The target, flagellar protein FlgN, has the sequence: MSTAVSIEKESRAVNRLAEILEQEQSYLISAEMDQMQTLLDEKSRLLQDLSRSSQERYQWLSKAGYAANETGMSDWLKQQSKDALQSAWLTMQQTLVKIKELNRINGMLIHKHFTRNQQLLNTLQGQSEIDHFYGPNGQATSKVRMRSAIIG

The starting design, a 67-residue minibinder, has the sequence: MEREEARRLARESIEAAREALEQGPNKPTAIIIILLVDWLKENIDDFTPEEKDELIDFREEAKKQLN

Computed backbone of the complex, before any changes:
């Protein structure tokens, strides 16, 4: 696979990840949990693909005699004398900055949903089981399960 | 969020999520767990390889709840 084709493939995956993270954020804000299920496998696969692609990119930079870092990538791009390739790389880097911010915001939203969901489940289970199990006969049943506690 | 606090939150979240899955199938909870695990794996750099493997196994356990 040529290095130019590899960069274009990586850029498409980065763009798709940005789209996925924007959709994820929208679903988290609107609490559309079933819709989020449709994103799970593609997001996980894209993250794996991007990790592999970046490792492969630094490996071929090193084999080509360039530093296996961003400086080496910049130097390699200058030697290619291909404006479209340089522009695609710059755009990809800008999109990665956007992805980092989206991921930070989405992480906060995910934790908020998890915390709220745990609190709701503990309240409903504790309240409901107490009312049901002691009402008619005052008898506890074998299904009395106290709340799941998060102990910090 | 500070890195040390995020790591502590991650451990607490994993333990709470494991307990939630043991209480029985719950699709919305499983979705949230998968989102949380995937985010932790990509945003907390200092998990040991053993901890990362545990997260992967836990993710697969939660994924079973989606079918």
């Amino acid at each position: 696979m040529s290095t130019a084709v590899s960069i274009e493939k990586e850029s498409r995956a980065v763009n798709r990840l940005a789209e996925i993270l924007e959709q994820e954020q929208s679903y988290l804000i609107s609490a559309e949990m079933d819709q989020m299920q449709t994103l799970l496998d593609e997001k996980s696969r894209l993250l794996q693909d991007l990790s592999r692609s970046s490792q492969e990119r630094y490996q071929w930079l090193s084999k080509a005699g360039y530093a296996a870092n961003e400086t080496g990538m910049s130097d390699w791009l200058k030697q290619q004398s291909k404006d479209a390739l340089q522009s695609a790389w710059l755009t990809m880097q800008q999109t990665l900055v956007k992805i980092k911010e989206l991921n930070r915001i989405n992480g906060m939203l995910i934790h908020k949903h998890f915390t709220r969901n745990q609190q709701l489940l503990n309240t409903l289970q504790g309240q409901s089981e107490i009312d049901h199990f002691y009402g008619p006969n005052g008898q506890a049943t074998s299904k009395v399960r106290m709340r799941s506690a998060i102990i910090g | 969020m500070e890195r040390e606090e995020a790591r502590r939150l991650a451990r607490e979240s994993i333990e709470a999520a494991r307990e939630a899955l043991e209480q029985g199938p719950n699709k919305p909870t499983a979705i949230i767990i998968i989102l949380l695990v995937d985010w932790l794996k990509e945003n907390i750099d200092d998990f040991t390889p053993e901890e990362k493997d545990e997260l992967i196994d836990f993710r697969e356990e939660a994924k079973k709840q989606l079918n």

The site on FlgN is helical, with a nonpolar surface formed by Met33, Met36, Leu40, Ile110 and Phe114. The binder's second helix covers it with Ile31, Ile32, Ile34, Leu35 and Leu36, while its first helix passes over Phe114. Among the polar contacts, binder Trp39 and Asn43 hydrogen-bond to target Asn103, binder Thr29 bonds to target Asn117, and binder Lys63 forms a salt bridge with target Asp41. All structures and outcomes here come from computation, not from experiment.

Ala16Gly, in the binder's first helix, is predicted to be advantageous and is kept. Alanine rests against target Phe114, whereas glycine only grazes that ring and Gln118. The binder also shifts, so removing the methyl group may let it settle more comfortably.

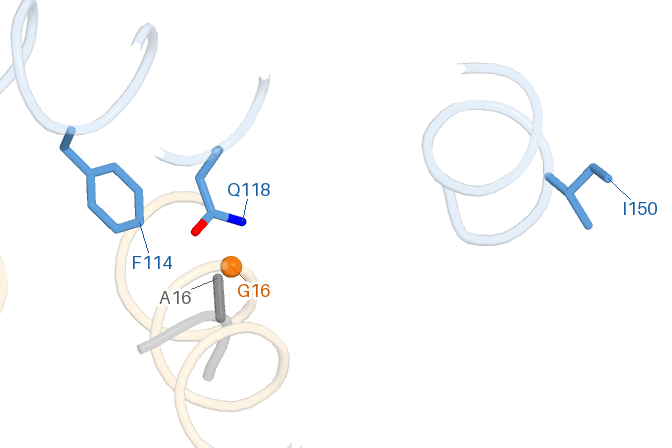
Ala16Gly beside target Phe114 and Gln118, with the old side chain in gray, the new in orange and the target's residues in blue. Here and below, any dashes link polar atoms that lie close in one sampled model; the text follows the consensus of the predictions, so the two can differ.

A variant combining Gly16His with Ile32Tyr and Ile34Phe ranks worse than the best design so far. His16 leans on target Phe114, and the aromatic residues inherit the isoleucines' partners: target Met33, His113 and Phe114 for position 32, and Leu40 for position 34. Although binder Arg59 gains a hydrogen bond to target Ser44, the added bulk may fit poorly. No single mutation can be blamed.

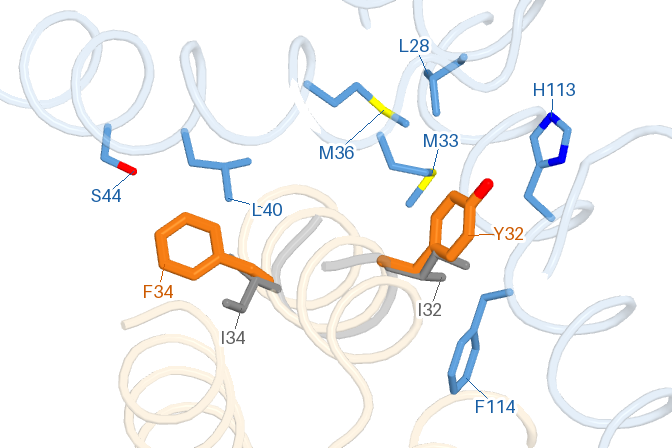
Ile32Tyr and Ile34Phe near target Met33, Leu40, His113 and Phe114.

Ala17Leu and Leu36Ile, in the first and second helices, are together predicted to be damaging. Position 17 exchanges a faint contact with target Phe114 for one with Met146, while Ile36 still meets target Ile110 and Phe114. The binder moves and its Leu9 leaves target His111, suggesting that the pair disturbs how the helices sit on the site.

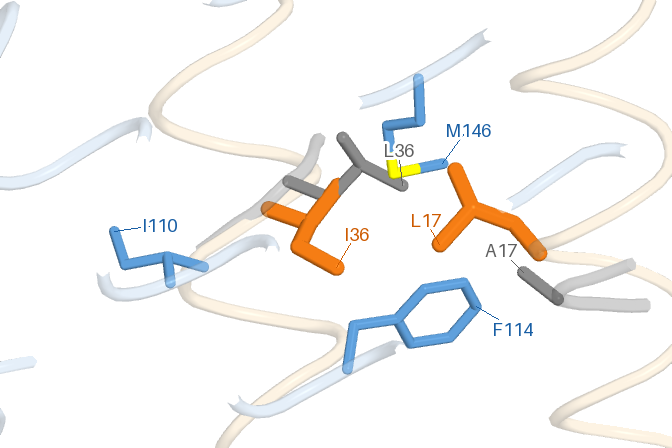
Leu36Ile and Ala17Leu near target Ile110, Phe114 and Met146, with the earlier binder superimposed on the new pose.

With Ile31Val, Trp39Tyr and Gln65Val, the design ranks far worse. No reliable arrangement of the complex emerges, leaving only the old contacts to interpret. Binder Ile31 lies against target Met33, Met36 and Gln37, and Gln65, in the third helix, has no lasting partner. Trp39 covers target Gly107 and hydrogen-bonds to the backbone and side chain of Asn103. Losing an indole that combines a broad face with a donor is a plausible cause, though it is not tested alone.

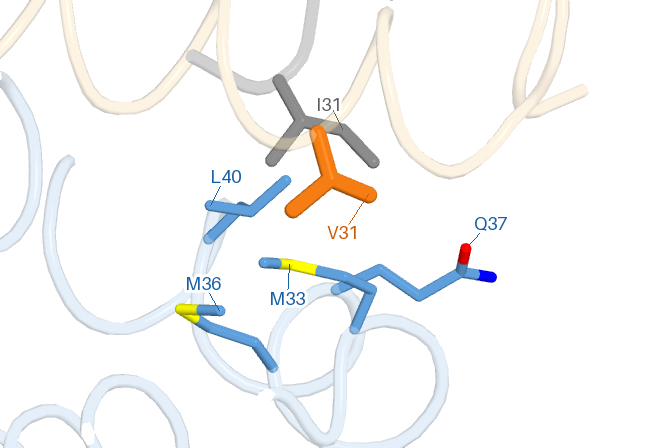
Ile31Val beside target Met33, Met36, Gln37 and Leu40.

Gln23Ser, in the first helix, is predicted to be tolerated. Serine makes a hydrogen bond to target Gln125, which glutamine only brushes, but at the rim of a site such a bond may be worth little more than one to water. Gln23 stays.

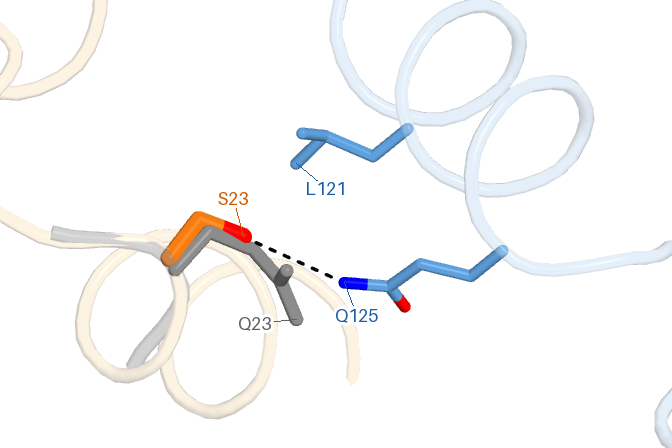
Gln23Ser near target Leu121 and Gln125, with the earlier binder overlaid on the new pose.

Ser13Asp ranks better and joins Gly16 in the best design so far. Serine, in the first helix, touches target Phe114; aspartate instead hydrogen-bonds to target His111 and forms a salt bridge with Arg147. A carboxylate suits this pairing of a donor and a positive charge, apparently enough to outweigh the lost contact between binder Leu9 and target His111.

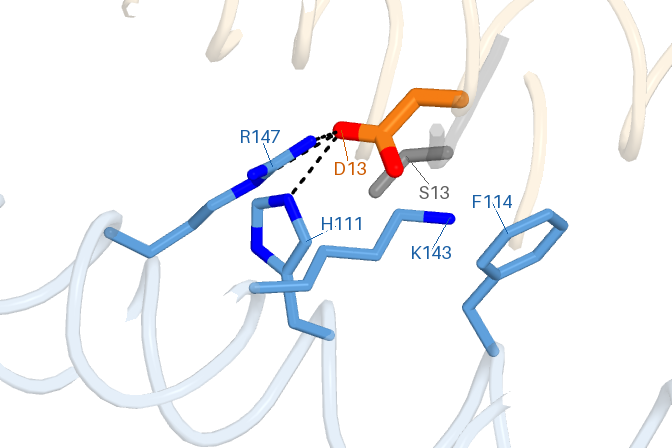
Ser13Asp among target His111, Phe114, Lys143 and Arg147.

Ala10Asp leaves the ranking essentially unchanged and is not adopted. Only a helical turn from binder Asp13, neither residue makes steady contact with FlgN, so the added charge has no evident partner. The bond from Asp13 to target His111 disappears without apparent cost.

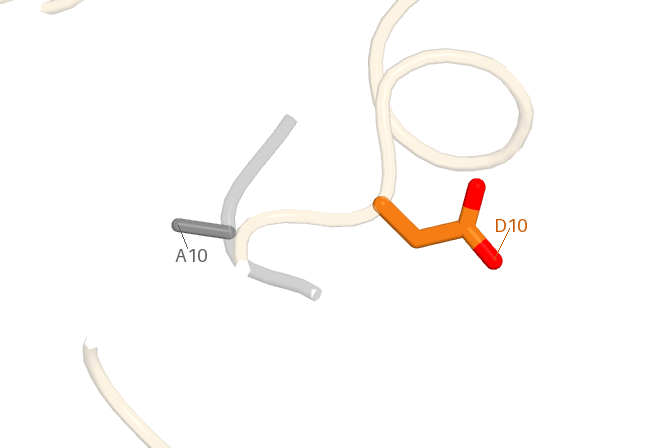
Ala10Asp, with the earlier binder overlaid on the new pose and no target residue near enough to show.

Ile32Val with Asp38Glu, both in the second helix, is predicted to be tolerated, and neither is retained. Valine keeps target His113 and Phe114 but gives up Met33 and Asn117, and the hydrogen bonds from binder Gly16 and Thr29 to target Gln118 and Asn117, respectively, are lost. Glutamate reaches target Leu47, where aspartate only skims Ser44, so gains and losses may cancel.

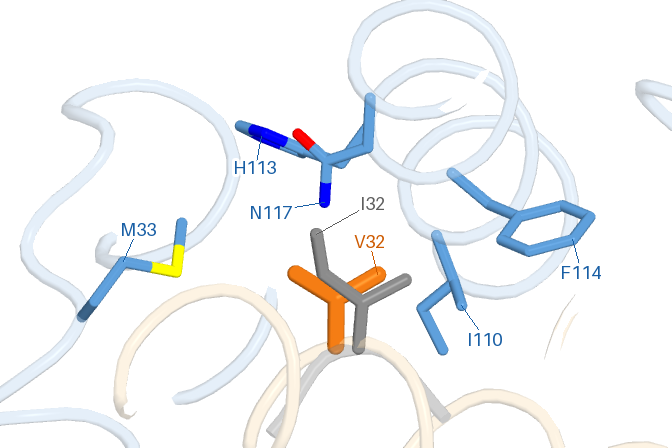
Ile32Val among target Met33, His113, Phe114 and Asn117.

Leu9Glu, in the first helix, ranks about the same and is set aside. Leucine now makes only glancing contact with target Arg147, and glutamate, despite its complementary charge, forms no steady contact. A nearby arginine does not ensure a salt bridge.

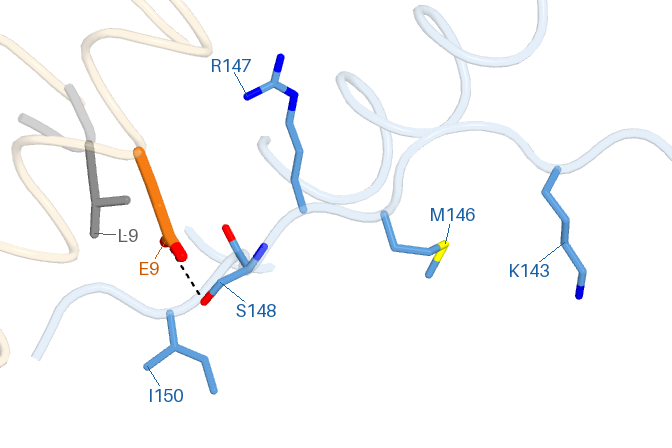
Leu9Glu near target Lys143, Met146 and Arg147.

Asn43Tyr with Ile44Ser is predicted to be strongly damaging. At the end of the second helix, tyrosine loses asparagine's hydrogen bond to target Asn103; in the following loop, serine loses a slight contact with target Ile150. The binder shifts, giving up contacts from its Gly16, Leu36 and Glu42 to target Gln118, His111 and Leu47, respectively. Binder Glu42 now bonds to Asn103 and Asp13 rests against His111, apparently without compensating. Either mutation could be responsible.

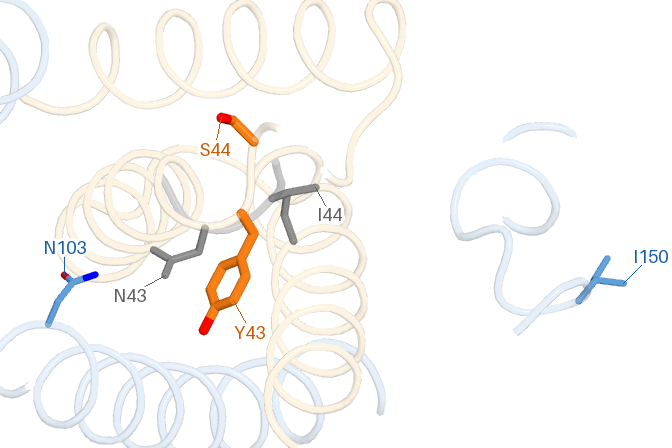
Asn43Tyr and Ile44Ser beside target Asn103 and Ile150.

The variant carrying Asp13Ser and Glu42Asn ranks worse. Serine preserves the hydrogen bond to target His111 but not the salt bridge to Arg147, while Asn42, in the second helix, still touches target Leu47. Binder Leu9 regains His111, but Gly16 and Ala17 lose their contacts with target Gln118 and Phe114. Given the earlier gain from Ser13Asp alone, its reversal probably contributes.

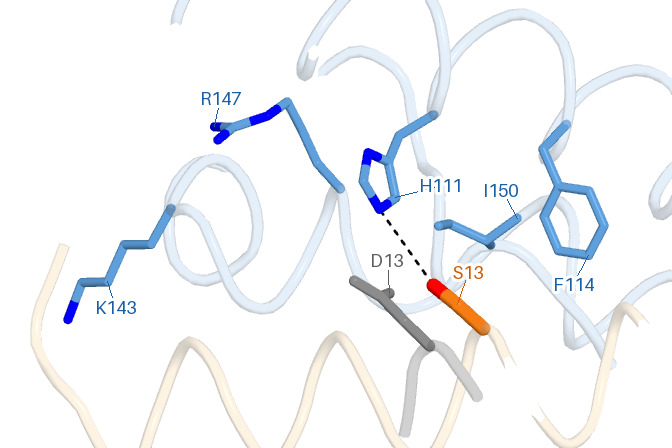
Asp13Ser near target His111, Phe114 and Arg147.

Ile31Tyr is predicted to be damaging. Tyrosine retains isoleucine's contacts with target Met33 and Gln37, reaches Asp34 and adds a hydrogen bond to Gln37. These additions do not explain the outcome, though the binder shifts and may accommodate the ring at the expense of its overall fit.

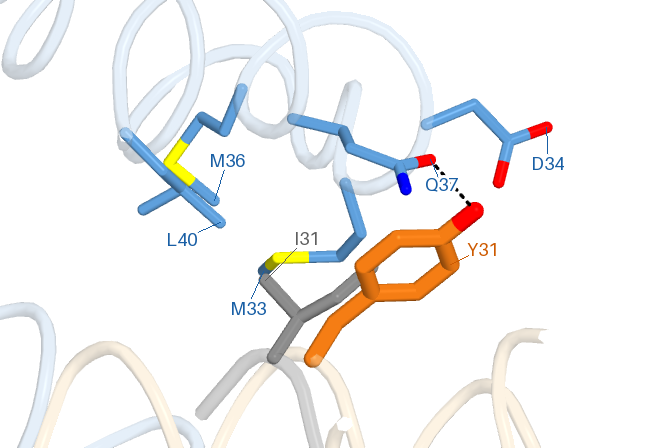
Ile31Tyr beside target Met33, Asp34 and Gln37.

With Thr29Ala, early in the second helix, the design ranks worse. Threonine hydrogen-bonds to target Asn117, whereas alanine has no hydroxyl and scarcely reaches it. This suggests a useful polar contact at the border of the nonpolar surface.

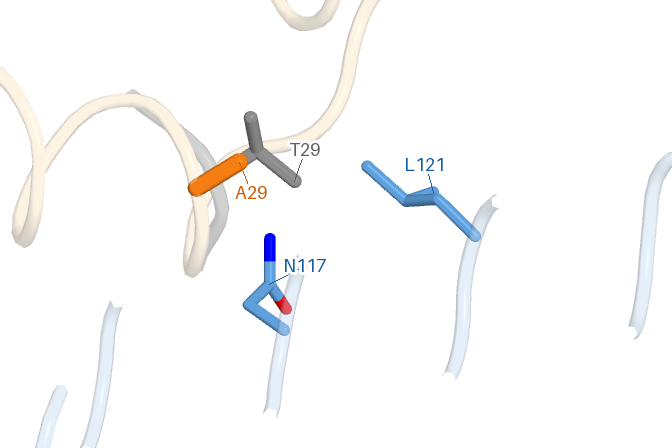
Thr29Ala beside target Asn117 and Leu121.

Leu9Val, Glu15Ala and Asn26Ser are together predicted to be advantageous, and all are carried forward. In the first helix, position 9 trades a light touch on target Arg147 for one on His111, and position 15 remains without a steady partner. Loop position 26 loses its marginal contact with target Leu121. The binder moves, and its Leu36 and Trp39 lose their packing against His111. The contacts offer no clear reason for the gain.

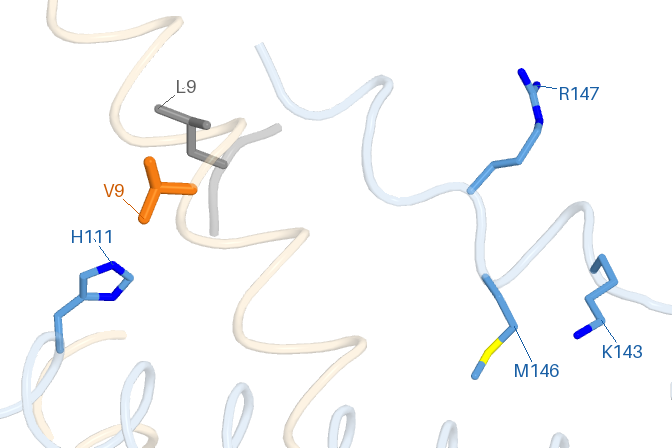
Leu9Val near target His111, Met146 and Arg147.

Gln23Ala ranks level with the best design so far, which keeps its glutamine. Alanine abandons both the packing against target Leu121 and the hydrogen bond that glutamine now makes to target Gln125. As with serine, these peripheral contacts seem to matter little.

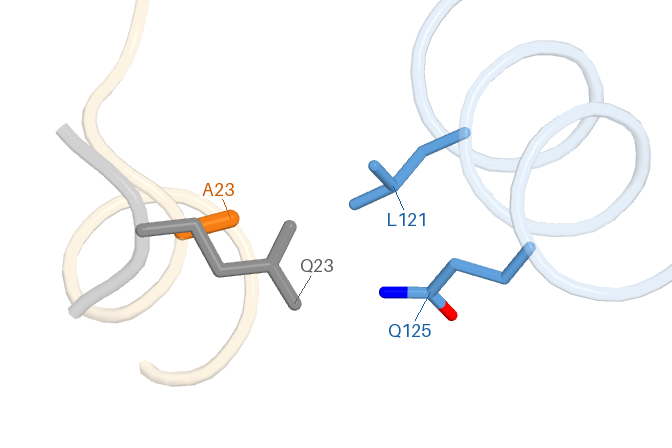
Ala23 from the Gln23Ala mutation, beside target Leu121 and Gln125.

Ala17Leu with Ile31Val ranks better, and both are kept. Leucine presents a larger nonpolar side chain to target Phe114, while valine keeps target Gln37 and exchanges Met33 for Met36. Binder Ala20 now meets Phe114, and Leu36 and Trp39 return to target His111, suggesting a closer fit. Each mutation also occurs in an earlier variant that ranks worse, so their effects may depend on context or be masked by accompanying mutations.

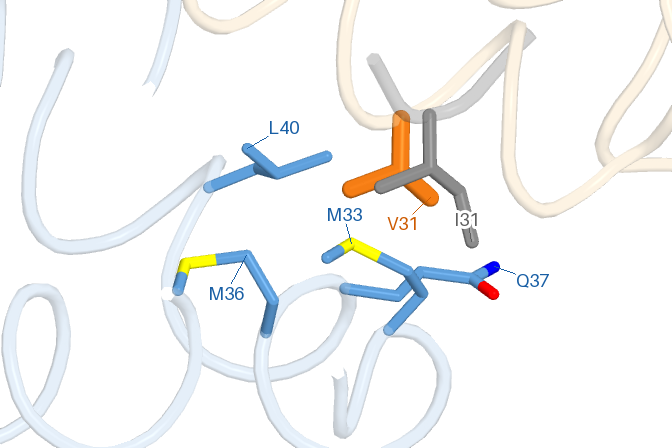
Ile31Val among target Met33, Met36, Gln37 and Leu40.

This variant is the best overall. It carries Leu9Val, Ser13Asp, Glu15Ala, Ala16Gly, Ala17Leu, Asn26Ser and Ile31Val, has a confidently predicted interface, and ranks far better than the starting design.

Its sequence is: MEREEARRVAREDIAGLREALEQGPSKPTAVIIILLVDWLKENIDDFTPEEKDELIDFREEAKKQLN

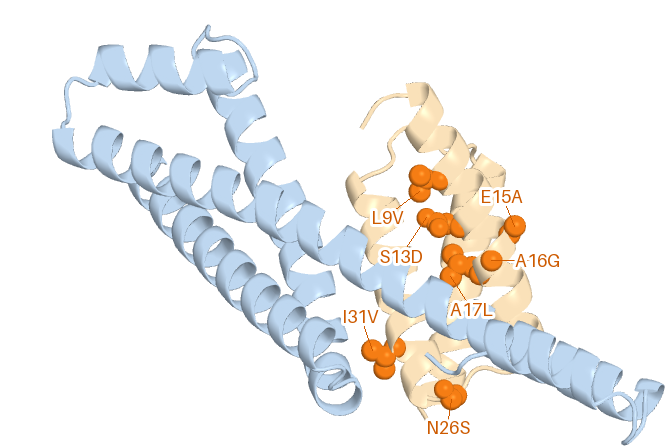
The final complex, with FlgN in pale blue, the binder in pale orange and the side chains that differ from the start as orange spheres.

The predictions favor a binder helix with aliphatic side chains at positions 31, 32, 34, 35 and 36, covering target Met33, Met36, Leu40, Ile110 and Phe114. Beside Phe114, they favor glycine at binder position 16 and, in the company of Val31, leucine at 17. Aspartate is preferred to serine at 13, facing target His111, although its salt bridge to Arg147 is absent from the final model. The favored design also preserves binder Thr29 opposite target Asn117, and binder Trp39 and Asn43 opposite target Asn103; support for the latter pair comes only from combined mutations.

The predictions disfavor tyrosine at binder position 31, loss of the hydroxyl at 29, and combinations that put aromatic rings at 16, 32 and 34 or replace the partners of target Asn103. Acidic residues at binder positions 9 and 10, and smaller ones at 23, bring no predicted benefit. On this surface, a well-seated nonpolar helix with suitably placed polar neighbors is expected to matter more than additional contacts at the rim.